# Fitting a minibinder to a DUF86 domain-containing protein

An arginine stands out on the helical face of this target, a DUF86 domain-containing protein. Its side chain offers a partner both a long, greasy stem and a positively charged tip. Around it lie more arginines and a stretch of aromatic and aliphatic residues.

The target sequence: MVDVSRIDELLTMLARYVRILRKLAELPLDEYQKDPRNFGSAERFLQLAIETTLSIGHHIIATSGFDQPTSYADVFRVMGKERVLKMDFAATLEPMARMRNRLVHHYEDIEPARVYEVLRTHLDDFDRFARAIAEYIEAVQS

The starting design, a minibinder of 63 residues: MTPDELIDMIFRDRGLDVQVEFGEWLVDDAPKNPAYANLSLRELFRIFKELNGIPDSPNDDLQ

This is the structural model for those sequences.
């Protein structure tokens, strides 16, 4: 049984992480890069945002009896297969799982400009994910 | 000290509530104070804890 209260808590935290990331994305690239505080914070909160989306996905998969994913990237595939997410959107999220793996395994190989590009071009994916989850939960509860 | 090591020291030793509150303070409030412009994340976290009445943990990293 999907735990709606747990999903709501995770979605609330996701929104807080994304807001921090949007504030960092407002900085010009040169100002962002000058200060390790900016890209250090961005890397940490991007990791947390991605892990939160994966945690939501794992919870839905486990409690709905869907096929167990074989990797973090497979979480999004299963969500697409089971129509929790539209399949084409789920496929666009696979780079997120790869980014999380790099962030967890000591992100010294990730250039600050790479993370900044994600902040500038992909934060809307988190909002779209959150909306899709809310719609799915509403449909399942009805 | 690398940014990875500093982030691990500050963030991973605390619960997520403290981490997100510090992150919010870093983007909302800290930039408004010019005295903070050259402080390390460690120094900023110490200030953040003091301003918010967050005690050092008995298991805090000192030593």
């Amino acid at each position: 049984m999907v735990d709606v209260s747990r999903i709501d808590e995770l979605l609330t935290m996701l929104a807080r992480y994304v807001r921090i990331l949007r504030k960092l994305a407002e900085l010009p690239l040169d100002e962002y890069q000058k200060d390790p505080r900016n890209f250090g914070s961005a890397e940490r909160f991007l990791q947390l945002a991605i892990e939160t989306t994966l945690s939501i996905g794992h919870h839905i998969i486990a409690t709905s009896g869907f096929d167990q994913p074989t990797s973090y990237a497979d979480v999004f595939r299963v969500m697409g297969k089971e129509r929790v997410l539209k399949m084409d959107f789920a496929a666009t999220l696979e780079p997120m799982a790869r980014m999380r793996n790099r962030l967890v395994h000591h992100y010294e190989d990730i250039e600050p400009a790479r993370v900044y590009e994600v902040l500038r071009t992909h934060l809307d994916d988190f909002d779209r994910f959150a909306r899709a989850i809310a719609e799915y939960i509403e449909a399942v509860q009805s | 000290m690398t940014p990875d090591e500093l982030i691990d020291m500050i963030f991973r030793d605390r619960g997520l509530d403290v981490q997100v509150e510090f992150g919010e303070w870093l983007v909302d409030d800290a930039p408004k104070n010019p005295a903070y412009a050259n402080l390390s994340l460690r120094e900023l976290f110490r200030i953040f804890k003091e301003l918010n009445g967050i005690p050092d943990s008995p298991n805090d990293d000192l030593q």

That arginine is the target's R44. Each candidate below makes one or two edits to the binder and is compared with the running best, which is initially the starting design. All structures and outcomes come from computation, not from experiment.

1. Does L44Y compromise binding? Yes, predicted binding is weaker. The binder's L44, in helix 3, rests against the target's R37. With tyrosine there, the binder cannot be placed reliably on the target, so there are no new contacts to inspect. The ring may be too bulky for the spot. The starting design remains the running best.

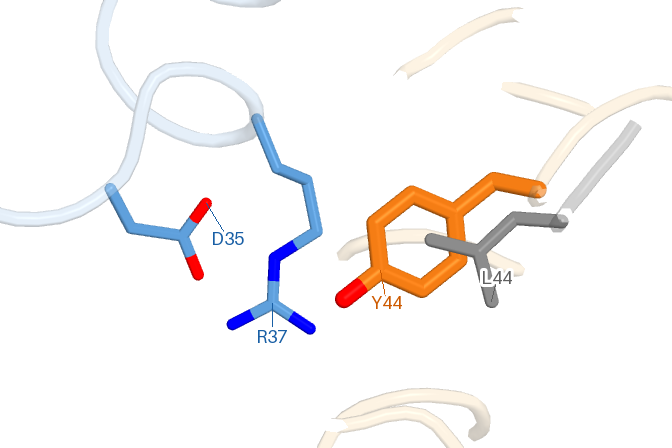
L44Y beside the target's D35 and R37, with the old side chain in gray, the new one in orange and target residues in blue. Here and below, any dashes link polar atoms that lie close in one sampled model; the text goes by what most predictions agree on, which may be fewer bonds.

2. Is binding lost with V20Y and G23M? Yes, it is predicted to decline. In binder helix 2, V20 nestles against the target's M13, R16 and Y17, while the binder's G23 just grazes the target's I20 and F45. The variant has no dependable docked structure. Both edits add bulk where the helices come close, so crowding is plausible, though either could be responsible. Neither is kept.

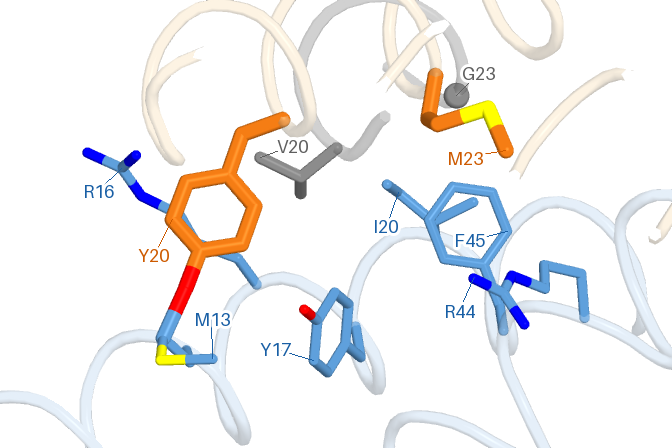
V20Y and G23M with the target's M13, R16, Y17, I20 and F45.

3. Would the variant with I7L and D8Q be a stronger or a weaker candidate? Stronger, the prediction suggests. In binder helix 1, I7 lies against the target's G40 and R44, and leucine keeps the R44 contact. The binder's D8 only brushes the target's H106, whereas glutamine leans on the target's R44 and hydrogen bonds to its Q47. The longer, neutral side chain may reach this surface more easily, but the two effects cannot be separated. Both edits enter the running best.

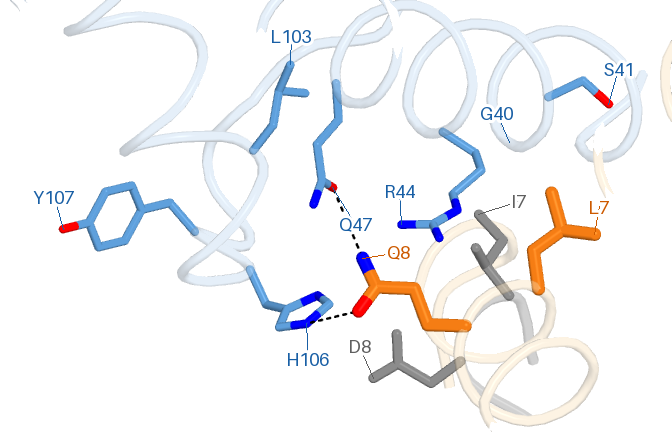
I7L and D8Q near the target's G40, R44, Q47 and H106.

4. Does V20L hurt binding? Yes, it hurts predicted binding badly. Leucine still meets the target's R16 and Y17 but loses valine's contact with the target's M13. Farther away, the binder's E5 parts from the target's H106. Such a large cost for one extra carbon suggests that this patch needs a compact shape as well as a hydrophobic one. Valine stays.

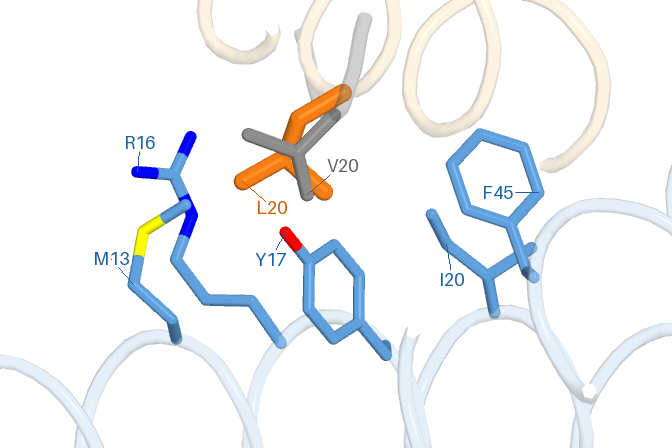
V20L facing the target's M13, R16 and Y17.

5. Does E24D leave binding better or worse than in the running best? Far worse, as modelled. The binder's E24, in helix 2, forms a salt bridge with the target's R16 and lies across its I20. The aspartate variant yields no trustworthy arrangement of the complex. Aspartate has the same charge but is one carbon shorter, so reach probably matters here. The edit is dropped.

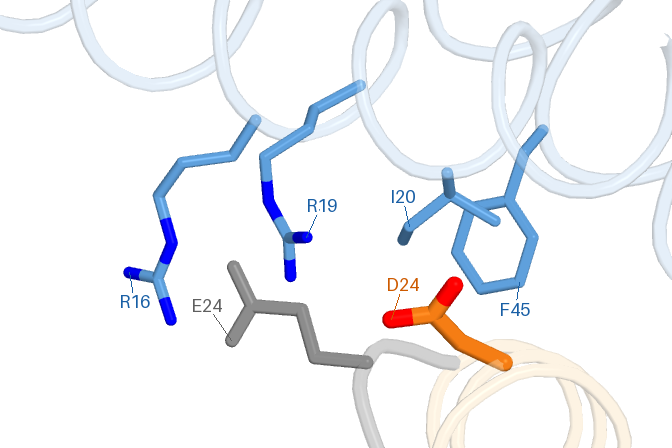
E24D laid onto the earlier design's pose, near the target's R16, R19 and I20.

6. Do E24Q and D28Y compromise binding? Yes, severely, according to the prediction. The binder's E24 and D28 sit a helical turn apart and pair with the target's R16 and R19, respectively. The edits remove both negative charges, and the binder's placement becomes uncertain. Losing the salt bridges is a likely cause, although the share of each edit is unknown. Both acids stay.

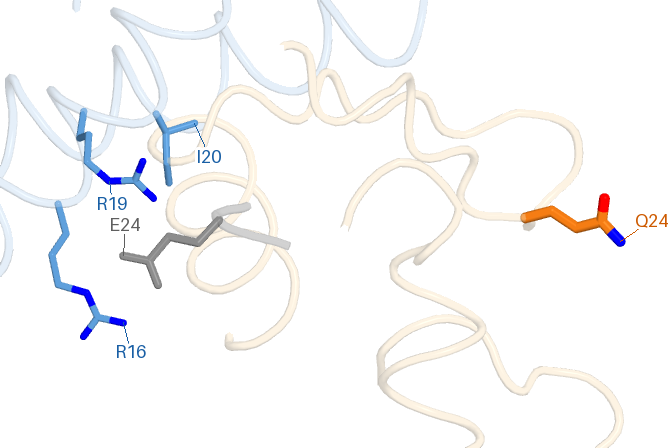
E24Q overlaid on the earlier design's pose, with the target's R16, R19 and I20.

7. Is binding lost with L7H and L44I? No, it is predicted to be preserved. Histidine keeps leucine's contact with the target's R44, and it also touches the target's G40 and hydrogen bonds to that residue's backbone. Binder position 44 only skims the target's R37 before and after, while the binder's E5 loses contact with the target's H106. An added hydrogen bond does not guarantee a net gain, and the running best is unchanged.

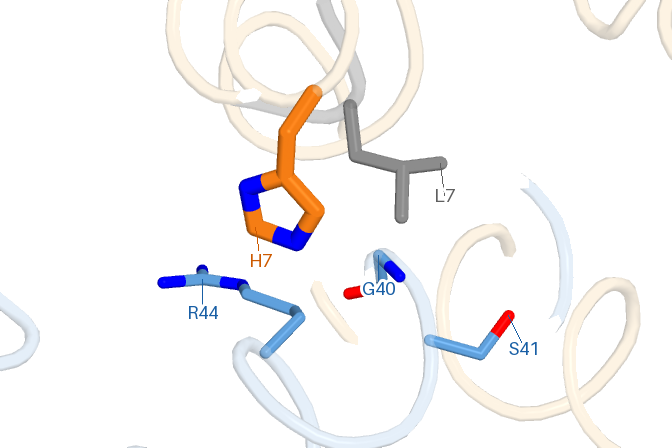
L7H next to the target's G40, S41 and R44.

8. Would the D4Y variant be a stronger or a weaker candidate? Stronger, it seems from the model. The binder's D4, in helix 1, sits against the target's E43, one acid beside another. Tyrosine spreads across the target's E43, R44, Q47, L103 and Y107, hydrogen bonding to Q47 and the backbone of L103. The binder's E5 also shifts from the target's H106 to its Y107, where it packs and hydrogen bonds. A large ring with a polar tip appears to suit this pocket, and removing a like charge may help too. D4Y is carried forward.

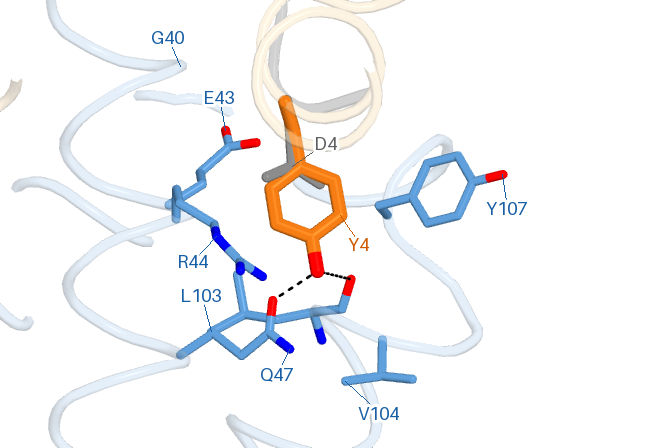
D4Y among the target's E43, R44, Q47, L103 and Y107.

9. Does F11E hurt binding? No, it helps predicted binding a great deal. The binder's F11, in helix 1, rests on the target's R44 and F45, and glutamate trades that packing for a salt bridge with R44. The binder's L7 and Q19 now cover the target's F45, and the binder's P3 moves from the target's F39 to its R37. Some packing disappears, between binder Y4 and target Q47 and between binder L16 and target L48. The likely lesson is that matching the arginine's charge pays when neighbors can take over the aromatic contact. F11E joins the running best.

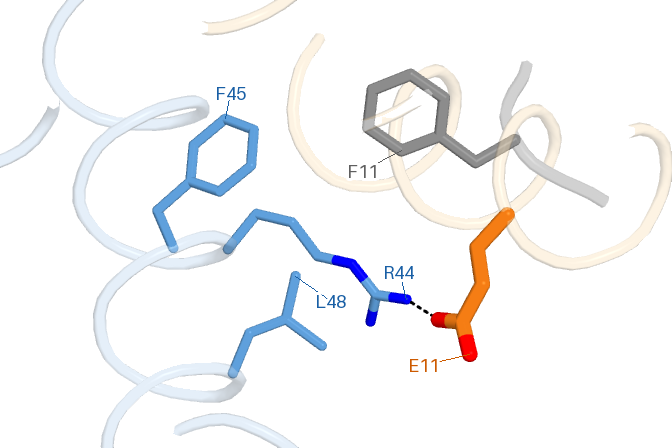
F11E with the target's R44, F45 and L48.

10. Does D17E leave binding better or worse than in the running best? Neither, as computed binding looks about equal. The binder's D17, in helix 2, has only a glancing contact with the target's M13, while glutamate reaches the target's R16 to form a salt bridge. That arginine already pairs with the binder's E24, which may be why another acid adds little. The edit is not adopted.

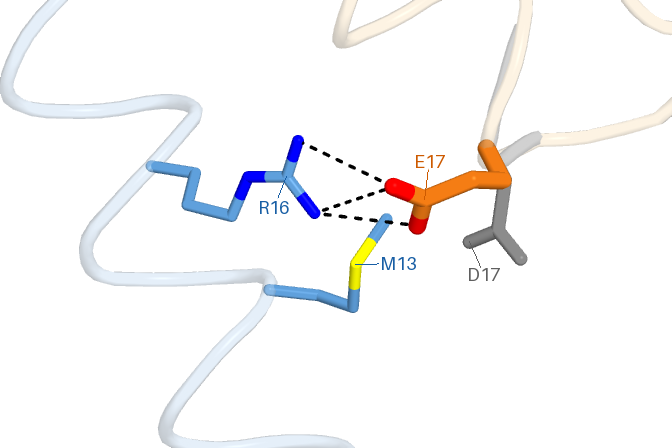
D17E beside the target's M13 and R16.

11. Do E21K and S40A compromise binding? No, predicted binding is intact. Position 21, in binder helix 2, hardly reaches the target's R16 with either charge. In the binder's loop, alanine gives up serine's faint contact with the target's R37. Meanwhile, the binder's D17 picks up a salt bridge with the target's R16. Both edited positions look peripheral, and the running best stands.

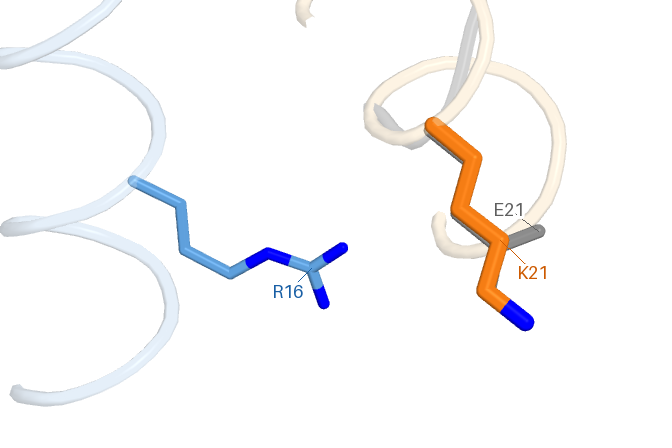
E21K near the target's R16.

12. Is binding lost with L39Q? No, it is expected to hold. This binder loop residue hydrogen bonds to the target's R37 through its backbone, and glutamine does the same. A bond made by the main chain can survive a change of side chain, which probably explains the tie. The running best keeps leucine.

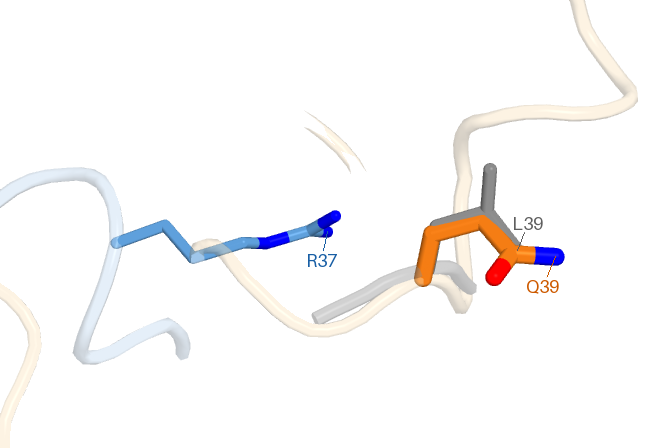
L39Q alongside the target's R37.

13. Would the variant with V20I and D28T be a stronger or a weaker candidate? Much weaker, by prediction. Isoleucine, like leucine earlier, touches the target's R16 and Y17 but misses its M13. Threonine exchanges the salt bridge to the target's R19 for contact with its K23. Other pairings along helix 2 change too: the binder's E24 switches from target R16 to R19, and the binder's V27 leaves target I20 and K23. The binder's L16 and D17 pick up the target's M13 and R16, respectively, without rescuing the design. The helix seems to sit differently, and both edits are discarded.

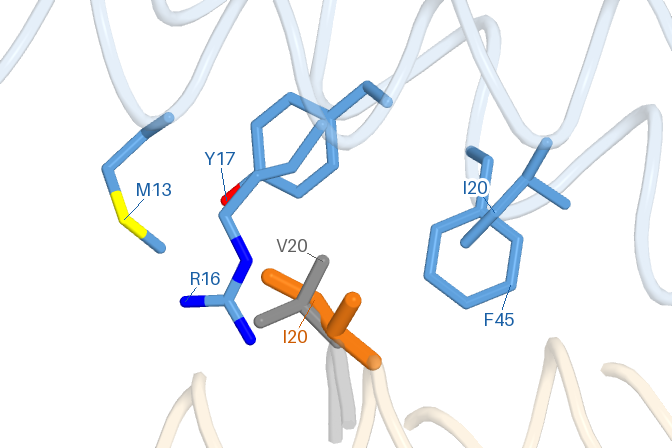
V20I opposite the target's M13, R16 and Y17.

14. Do Y4D and L39F hurt binding? Yes, modelled binding suffers. Returning binder position 4 to aspartate replaces tyrosine's packing, and its bonds to the target's Q47 and L103, with a hydrogen bond to the target's H106. The binder's E5 also loses its hold on the target's Y107. Phenylalanine at binder position 39 preserves the backbone bond to the target's R37, so the missing tyrosine is the likelier cause, though it is not tested alone here. Neither edit is kept.

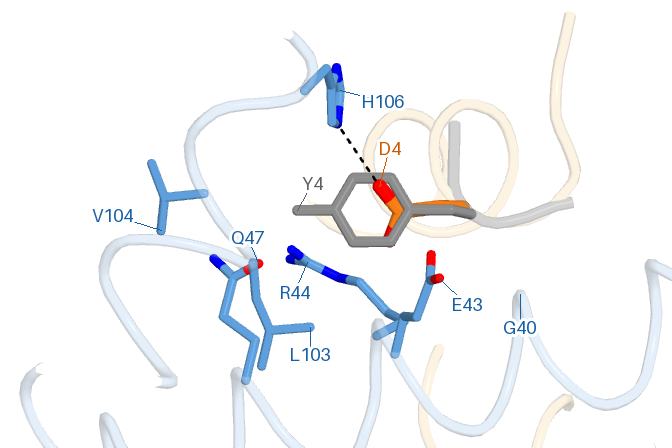
Y4D with the target's E43, R44, Q47, L103 and H106.

15. Do Q8E and Q19V leave binding better or worse than in the running best? Neither, as the predictions are about level. Glutamate at binder position 8 lies against the target's R44, just as glutamine does. In helix 2, valine loses Q19's hydrogen bond to that arginine and only brushes the target's F45 and L48. The binder's L16 regains the target's L48, while the binder's L7 leaves the target's F45. Gains and losses may cancel, and the running best keeps both glutamines.

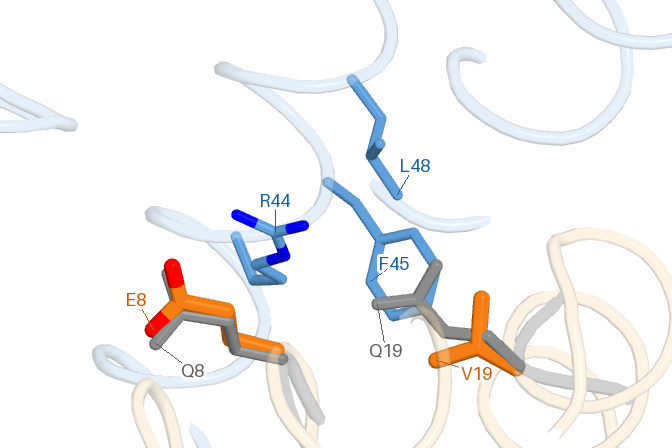
Q19V and Q8E around the target's R44, F45 and L48.

16. Do Y4D and V20I compromise binding? Yes, predicted binding falls steeply. Aspartate touches the target's R44 and H106 and hydrogen bonds to the latter, but tyrosine's bonds to the target's Q47 and L103 vanish, as does the link between binder E5 and target Y107. Isoleucine again misses the target's M13, although the binder's L44 gains contact with the target's R37. The drop is larger than with Y4D and L39F, suggesting that V20I carries a cost of its own. The pair is set aside.

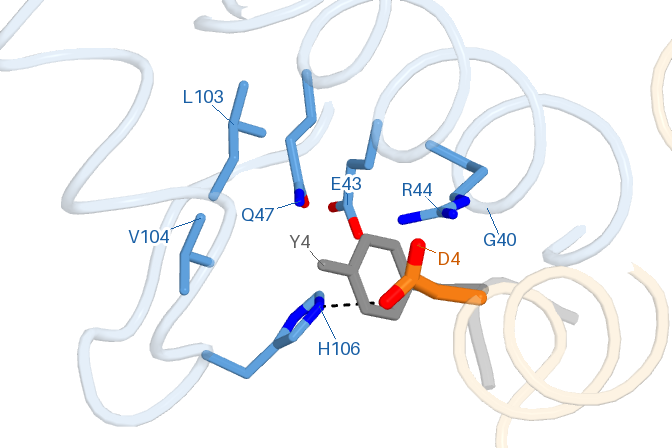
Y4D near the target's R44, Q47, L103 and H106.

17. Is binding lost with R14H and L41M? No, the prediction shows a gain. Position 14, in binder helix 1, makes no lasting target contact as arginine or histidine. Position 41, in helix 3, presses on the target's R37 as either leucine or methionine. The contacts therefore do not explain the result. Flexible methionine might fit more comfortably, or shedding a positive charge might help against an arginine-rich surface. Both edits are carried forward.

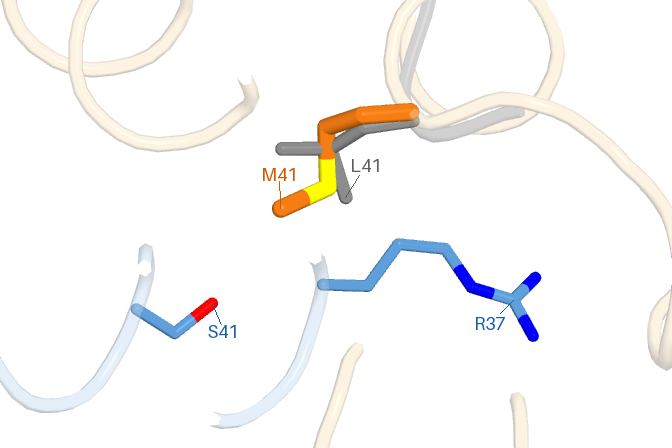
L41M beside the target's R37 and S41.

The best design overall combines D4Y, I7L, D8Q, F11E, R14H and L41M. Its predicted binding is far better than that of the starting design, and its interface is modelled with confidence.

The final sequence: MTPYELLQMIERDHGLDVQVEFGEWLVDDAPKNPAYANLSMRELFRIFKELNGIPDSPNDDLQ

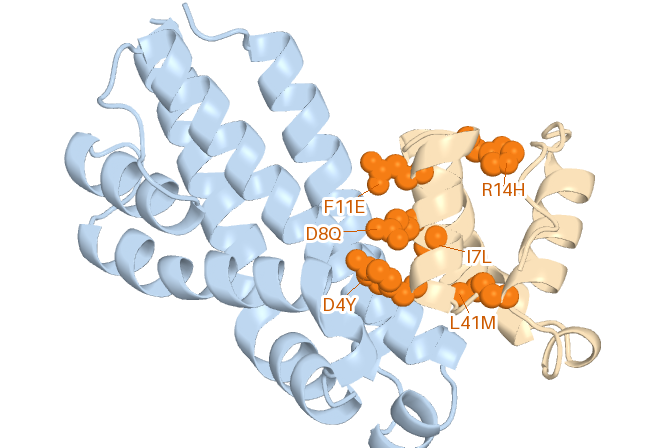
The whole final complex, with the target in pale blue, the binder in pale orange and the side chains that differ from the start as orange spheres.

What does this target want from a binder? The predictions favor acids placed to meet its arginines: binder E11 for target R44, binder E24 for target R16 and binder D28 for target R19. Glutamate does much better than phenylalanine at position 11, and much better than the shorter aspartate at position 24. The case for D28 is less direct, since it is only changed alongside other edits. Giving the target's R16 an extra partner from binder position 17 brings no clear benefit.

The predictions also favor side chains sized to each patch. Binder position 4 does well with tyrosine, whose ring packs among the target's E43, R44 and Y107 while it hydrogen bonds to the target's Q47 and L103 backbone. Binder position 20 does best with compact valine against the target's M13, R16 and Y17, and every candidate with something larger there fares worse. In the final model, the binder's L7 and Q19 cover the target's F45, and the binder's V27 meets the target's I20, K23 and L24. The target's R37 is held by the backbone of binder residues 36, 37 and 39, with the binder's M41 alongside.

Binder positions 17, 21, 39 and 40 appear to allow some variation. The changes to avoid, on these predictions, are enlarging V20, shortening E24, removing the acids at 24 and 28 together, returning position 4 to aspartate and putting tyrosine at binder position 44.